# Recognition of a Haladaptatus FxLYD domain-containing protein by a minibinder

The surface covered on the target, an FxLYD domain-containing protein from Haladaptatus, consisted mainly of β-strands and nearby loops, with aromatic and aliphatic side chains set among threonines and charged groups. An 83-residue minibinder met it with strands and loops of its own. All structures and effects on binding described here were computed, not measured.

Target sequence: MNETAGDPRTANEMVAAEALAQQDANESASPLSSLELGNHQFVVKKGYKGPTVQGTASNTGNGLLTFAEVRVRVYDDTGAQIGRYLDTTGDLTAGATWRFEVILLASAKEIAKYDIALVGIPD

Starting binder: ETTYSGALISAQLIPYGDDLIVIISLLPNRRFRKYTFRVPKSNVRLDSNGVLYVKADGKTYELIVVSRENNYYRAPRLRIIDN

A model of the two together, with the target as the first chain:
Amino acid sequence: MNETAGDPRTANEMVAAEALAQQDANESASPLSSLELGNHQFVVKKGYKGPTVQGTASNTGNGLLTFAEVRVRVYDDTGAQIGRYLDTTGDLTAGATWRFEVILLASAKEIAKYDIALVGIPD
Amino acid sequence: ETTYSGALISAQLIPYGDDLIVIISLLPNRRFRKYTFRVPKSNVRLDSNGVLYVKADGKTYELIVVSRENNYYRAPRLRIIDN
């Protein structure tokens, strides 16, 4: 595999860099007791959005959350995971509620269920 | 031109006909920003070095991609170039 001009990295080095960046993301954002998941549901929208998971997340703490991320895993009717998707926001002030909308690229016909989780970064 | 480094940068690409919806999110200096564009697919390219290019609204957004999950790309650097 040939490197292109100005980038000495091989494909294996790119995969290793990818794994390290994923680890850093996990260390930067984490589940927080002050970030509470409200109601959420699967909704198929018109236009580019298609199948979505919509809901609310609230900052019930006393401080600013500079970053919040909702993560959704989707499964088919055999229980196989067929995708992982997310939505993000920032500057979620104390007492504020975020209305999130996670856009799913899997076919609505294939989606049987989903899991959902929240992570955030305090100020 | 503007460059952000270490700013928790991501891009989400959503197919829509002959277009892509591109959502770029970043947290420079702890101040969150999100850009949403609808562009022709030809305005978006991932090169062999892992650089994602998005031409939108008279600018080029260059992301150095370090990870990809489905349609979601994470980058430690974003460079914005006025065209």
């Amino acid at each position: 595999m040939n490197e292109t001009a100005g980038d000495p990295r091989t494909a294996n080095e790119m995969v290793a860099a990818e794994a390290l960046a994923q680890q850093d993301a996990n260390e930067s954002a984490s589940p927080l007791s002050s970030l509470e998941l409200g109601n959420h549901q699967f909704v198929v929208k018109k236009g580019y959005k298609g199948p979505t998971v919509q809901g609310t997340a609230s900052n019930t703490g006393n401080g600013l959350l500079t970053f919040a991320e909702v993560r959704v895993r989707v499964y088919d009717d055999t229980g196989a995971q067929i995708g992982r998707y997310l939505d993000t926001t920032g500057d979620l002030t104390a007492g504020a509620t975020w209305r999130f909308e996670v856009i799913l690229l899997a076919s609505a016909k294939e989606i049987a269920k989903y899991d959902i989780a929240l992570v955030g970064i305090p100020d | 031109e503007t460059t952000y480094s270490g700013a928790l940068i991501s891009a989400q690409l959503i197919p829509y006909g002959d277009d892509l919806i591109v959502i770029i999110s970043l947290l420079p200096n702890r101040r969150f920003r999100k850009y949403t564009f609808r562009v022709p697919k030809s305005n978006v390219r991932l090169d062999s070095n892992g650089v994602l290019y998005v031409k939108a609204d008279g600018k080029t957004y260059e992301l150095i991609v370090v990870s990809r999950e489905n349609n979601y790309y994470r980058a430690p650097r974003l460079r914005i170039i006025d065209n």

Each mutant carried one or more swaps made on the template, the best design up to that point.

## 1. L8Y+Y16D+R31K

Modeling suggested that, upon L8Y+Y16D+R31K, the binder lost affinity. In the template, loop residue L8 lay against target F67, strand residue Y16 covered target G47 and Y48, and R31 only grazed target D91. The mutant could not be placed reliably on the target, and no single swap could be blamed.

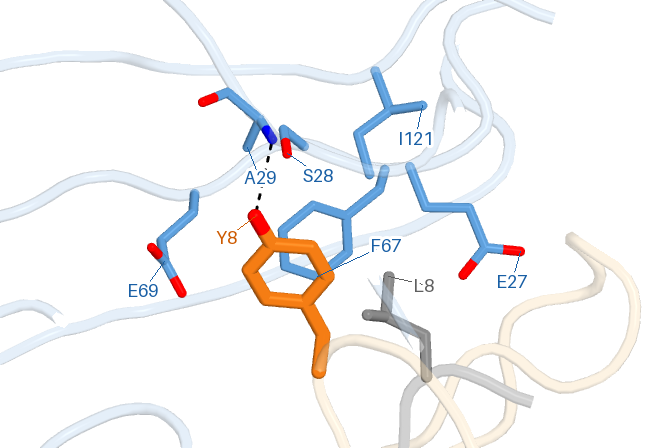
L8Y near target F67, E69 and I121, with the old side chain gray, the new one orange and target residues blue. Dashes in these pictures mark polar contacts in a single prediction; the discussion ignores those that don't recur across predictions.

## 2. F32T+I64T+R74F

The affinity of F32T+I64T+R74F was estimated to be far below the template's. Of these strand residues, F32 had rested on target T88, T89 and G90, I64 had brushed target R9, and R74 had formed a salt bridge with target E69. Phenylalanine cannot supply that charge, which may have contributed, but no dependable complex emerged.

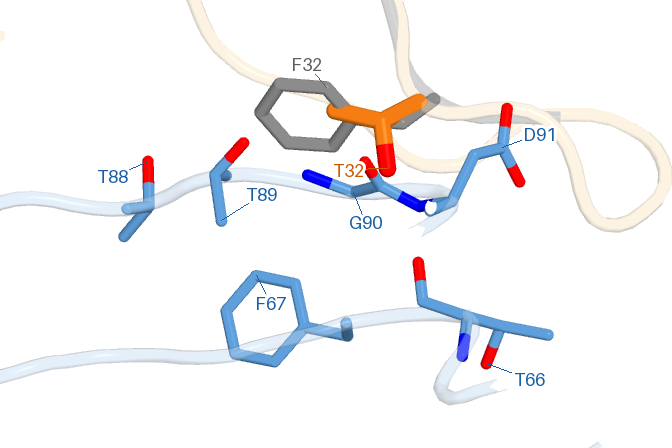
F32T laid onto the template's pose, near target T88, T89 and G90.

## 3. L13K+R30A+N70L

With L13K+R30A+N70L, the binder's predicted hold was much weaker. Strand residue L13 had scarcely reached target L105. In the binder's loops, R30 had paired with target D123, and N70 had hydrogen-bonded to the backbone of target R84. Removing both polar groups was plausibly costly, although the mutant's placement was too uncertain to tell.

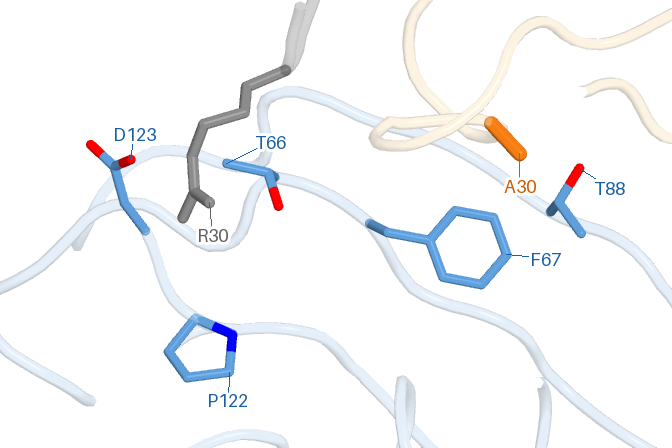
R30A laid onto the template's pose, near target T66 and D123.

## 4. I14F+R31H+F32Y

Upon I14F+R31H+F32Y, the modeled binder lost affinity. Binder I14, in the second strand, had fitted against target Y48 and I103, where a phenyl ring may have been too bulky. The other swaps altered the peripheral R31 and added a hydroxyl to the ring facing target T88 through G90. No reliable structure was available to distinguish these effects.

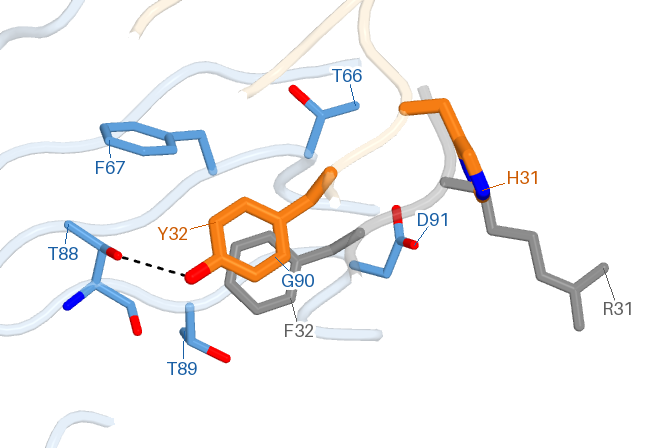
F32Y and R31H near target T88, T89, G90 and D91.

## 5. Q12V+I14L+R74S

The estimated affinity of Q12V+I14L+R74S fell far short of the template's. Binder Q12 had made only glancing contact with target L86 and I103. Leucine changed the branching at binder position 14, and serine removed the charge that paired with target E69. Either might have mattered, but the new contacts could not be modeled with confidence.

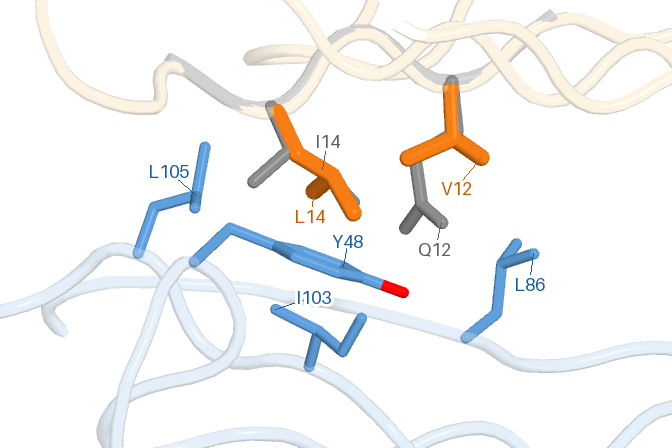
I14L and Q12V laid onto the template's pose, near target Y48, L86 and I103.

## 6. F32A+R68Y+Y72F

In F32A+R68Y+Y72F, the predicted hold was essentially unchanged, and the template was kept. Binder A32 gave up the contacts with target T88 through G90, position 68 stayed unengaged, and F72 lay on target L86 as tyrosine had. The binder shifted, moving its L27 from target T66 to G90. The F32 ring thus seemed dispensable here, perhaps because the shift or the other swaps compensated.

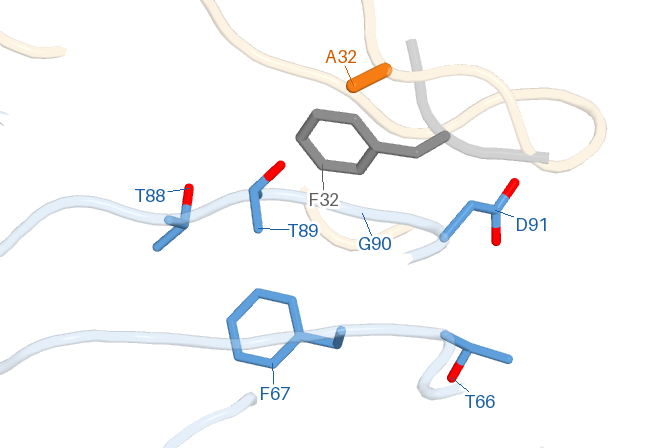
F32A near target T88, T89 and G90.

## 7. I21V

Modeling suggested that the binder retained its affinity upon I21V, which was not carried forward. Valine in the third strand still reached target Y48, so isoleucine's extra carbon appeared to add little. An accompanying shift separated binder L27 from target T66.

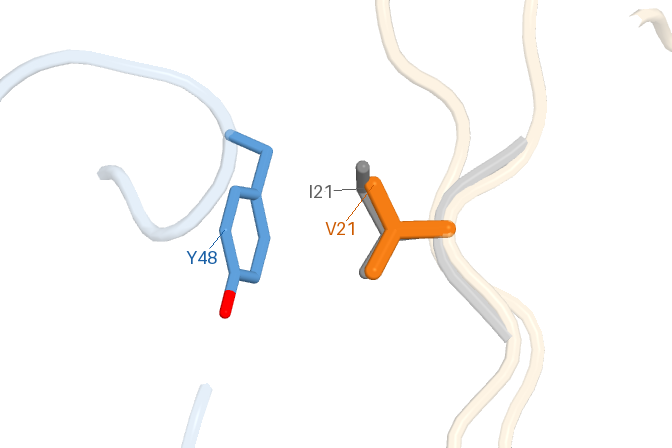
I21V beside target Y48, with the old binder laid onto the new pose.

## 8. Y72I

The Y72I mutant's affinity was estimated to be higher than the template's. Tyrosine in the ninth strand had touched target L86, whereas isoleucine touched both Y85 and L86. The binder resettled, and its Q12 gained a hydrogen bond to the backbone of target L86. A compact, branched side chain may have allowed a closer fit between the strands. This mutant became the template.

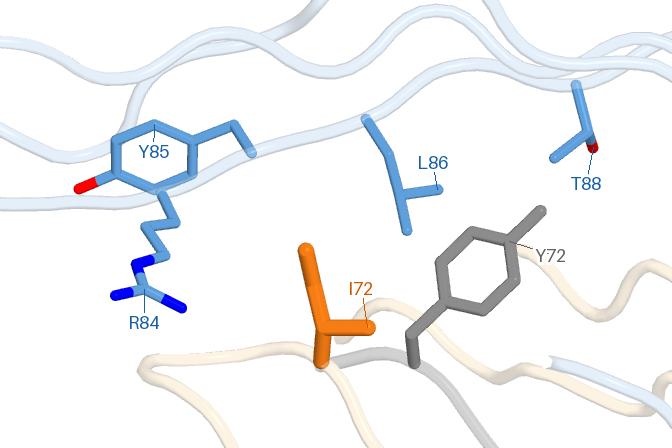
Y72I near target Y85 and L86.

## 9. F32E+E62A+R77K

With F32E+E62A+R77K, the computed hold was far weaker. Binder F32 had by now lain against target F67 as well as T88 through G90, while binder E62 and R77 had no lasting partners on the target. A carboxylate would probably be costly to bury on that uncharged patch, but the swap was not isolated and the binding mode remained unresolved.

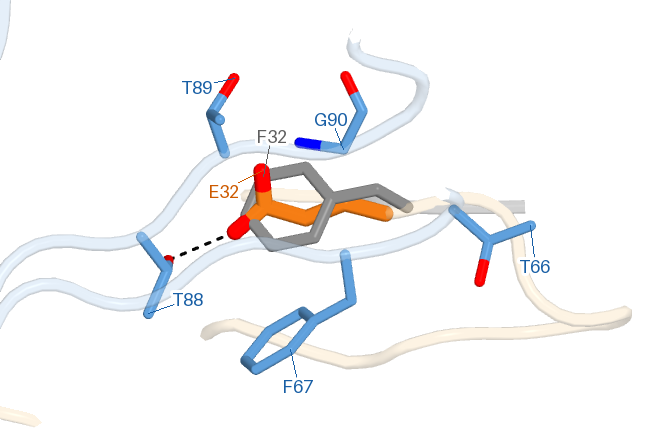
F32E near target F67, T88, T89 and G90.

## 10. Y16D

Upon Y16D alone, the binder was predicted to lose much of its affinity. Tyrosine had offered a broad face to the target loop at G47 and Y48, which a short, charged aspartate presumably could not cover. No trustworthy complex was obtained. The result made Y16D a likely contributor to the first mutant's loss.

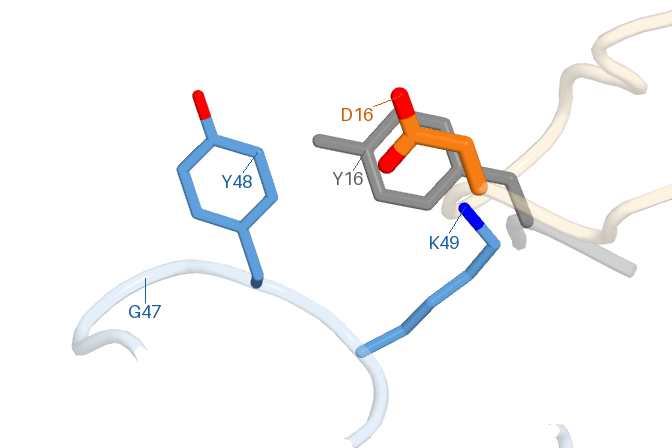
Y16D near target G47, Y48 and K49.

## 11. L8Y+P28A+R38H

The affinity of L8Y+P28A+R38H was estimated to be far above the template's. Binder L8 had contacted target A25 and F67; in the shifted complex, Y8 spanned target F67 and I121. Binder positions 28 and 38 made no persistent contact before or after. The larger ring on a hydrophobic patch was the likeliest explanation, although the gain belonged to the three swaps together. All joined Y72I in the template.

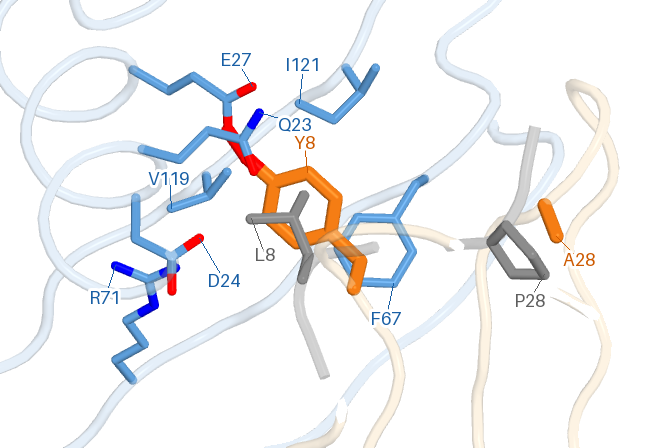
L8Y and P28A, with target F67, V119 and I121 among the residues drawn.

## 12. S5E+Y16D+N70S

In S5E+Y16D+N70S, the predicted hold was much weaker. Binder position 5 stayed clear of the target, and S70 preserved asparagine's contacts with target Y85 and the R84 backbone. Binder D16 kept target Y48 but lost G47, and binder I14 slipped off Y48. Poorer coverage of this target loop again seemed the probable cause.

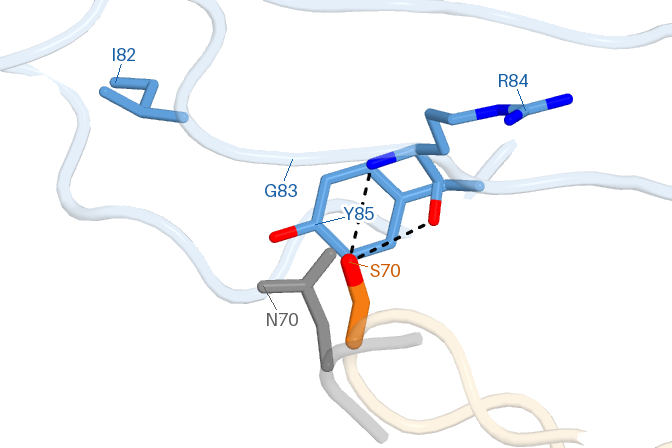
N70S near target R84 and Y85.

## 13. R74Y

Modeling indicated that the binder lost affinity upon R74Y. Arginine had bridged to target E69 despite the like charge of target R71 nearby; tyrosine leaned on target L86 instead. As the binder moved, its Y8 gained a hydrogen bond to target E69 but left target I121. The new contacts apparently did not repay those surrendered.

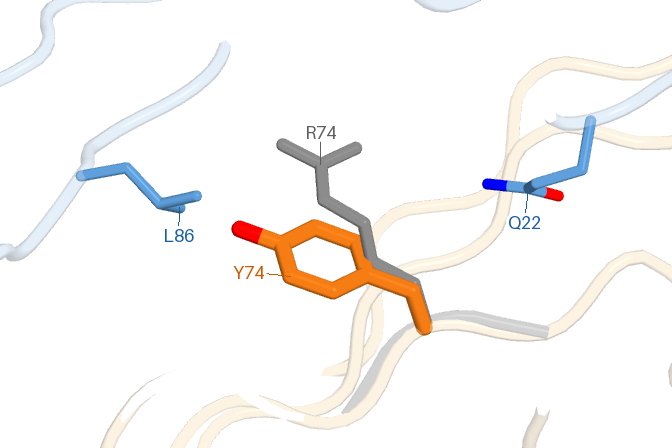
R74Y near target Q22 and L86, with the old binder laid onto the new pose.

## 14. L46I

The estimated affinity of L46I was lower than the template's. Neither isomer at this site in the binder's fifth strand engaged the target consistently. The binder shifted, but the contacts did not explain the loss.

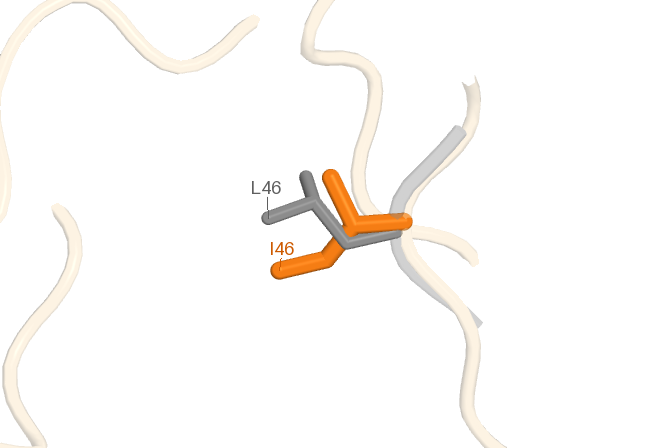
L46I, with the old binder laid onto the new pose and no target residue close enough to draw.

## 15. N71Y

With N71Y, the modeled hold was far weaker. Both side chains at this binder loop position touched target L105, and the repositioned binder even added packing of its I14 on target L105 and its R30 on target D123. These contacts left the large loss unexplained.

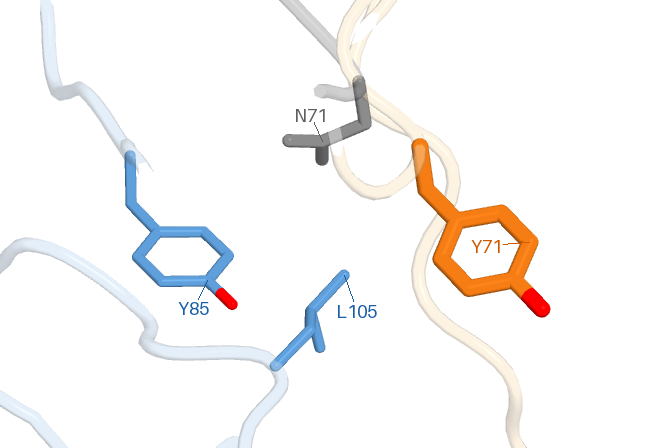
N71Y near target Y85 and L105.

## 16. I14Q

Upon I14Q, the binder was predicted to lose affinity. Glutamine still lay against target Y48 and I103 and added hydrogen bonds to the backbone of target Y48 and L104, while binder Q12 gained one to the backbone of target I103. These bonds may not have offset the cost of stripping water from an amide in a nonpolar site.

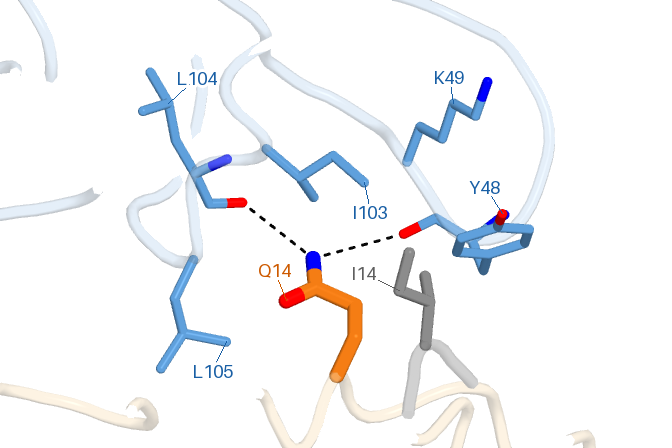
I14Q near target Y48, I103 and L104.

## 17. S48V

The S48V mutant's affinity was estimated to be below the template's. This binder loop position had no stable target contact as either residue, although the complex shifted. Valine may have suited the loop's shape less well, but the contacts offered no explanation.

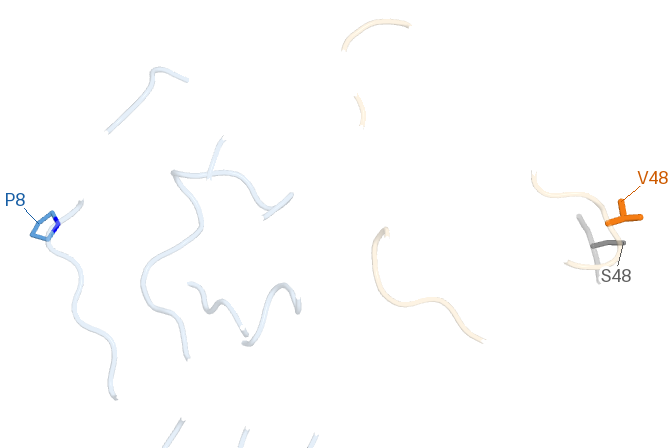
S48V near target P8.

## The resulting design and the target's preferences

The best design was mutant 11, which carried L8Y+P28A+R38H+Y72I relative to the start. Its interface was modeled with confidence, and its predicted binding was far stronger than the starting binder's.

Final binder: ETTYSGAYISAQLIPYGDDLIVIISLLANRRFRKYTFHVPKSNVRLDSNGVLYVKADGKTYELIVVSRENNIYRAPRLRIIDN

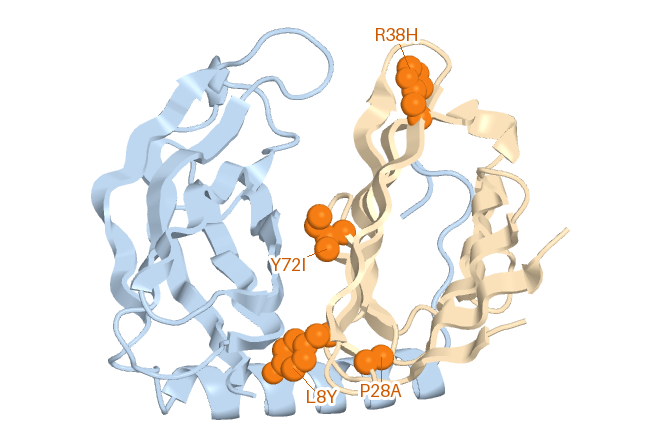
The final complex, with the target pale blue, the binder pale orange and side chains that differ from the start as orange spheres.

The predictions favored nonpolar coverage of three target patches. The G47, Y48 and I103 region was best served by tyrosine at binder position 16 and isoleucine at 14, with isoleucine or valine at 21. Target L86 preferred isoleucine to tyrosine at binder position 72. Target F67 and I121 took binder L27 and Y8, the latter supported only in combination. Binder F32 extended that patch, though alanine was tolerated in one mutant.

The favored design also kept salt bridges from binder R30, K34, E69 and R74 to target D123, D87, R84 and E69, respectively; of these, only R74 was swapped alone. Binder Q12, K34 and N70 supplied hydrogen bonds to the target backbone.

The predictions argued against aspartate at binder position 16, glutamine at 14, and tyrosine at 71 or 74, as well as L46I and S48V outside the contact surface. Added contacts or hydrogen bonds did not by themselves mean stronger predicted binding.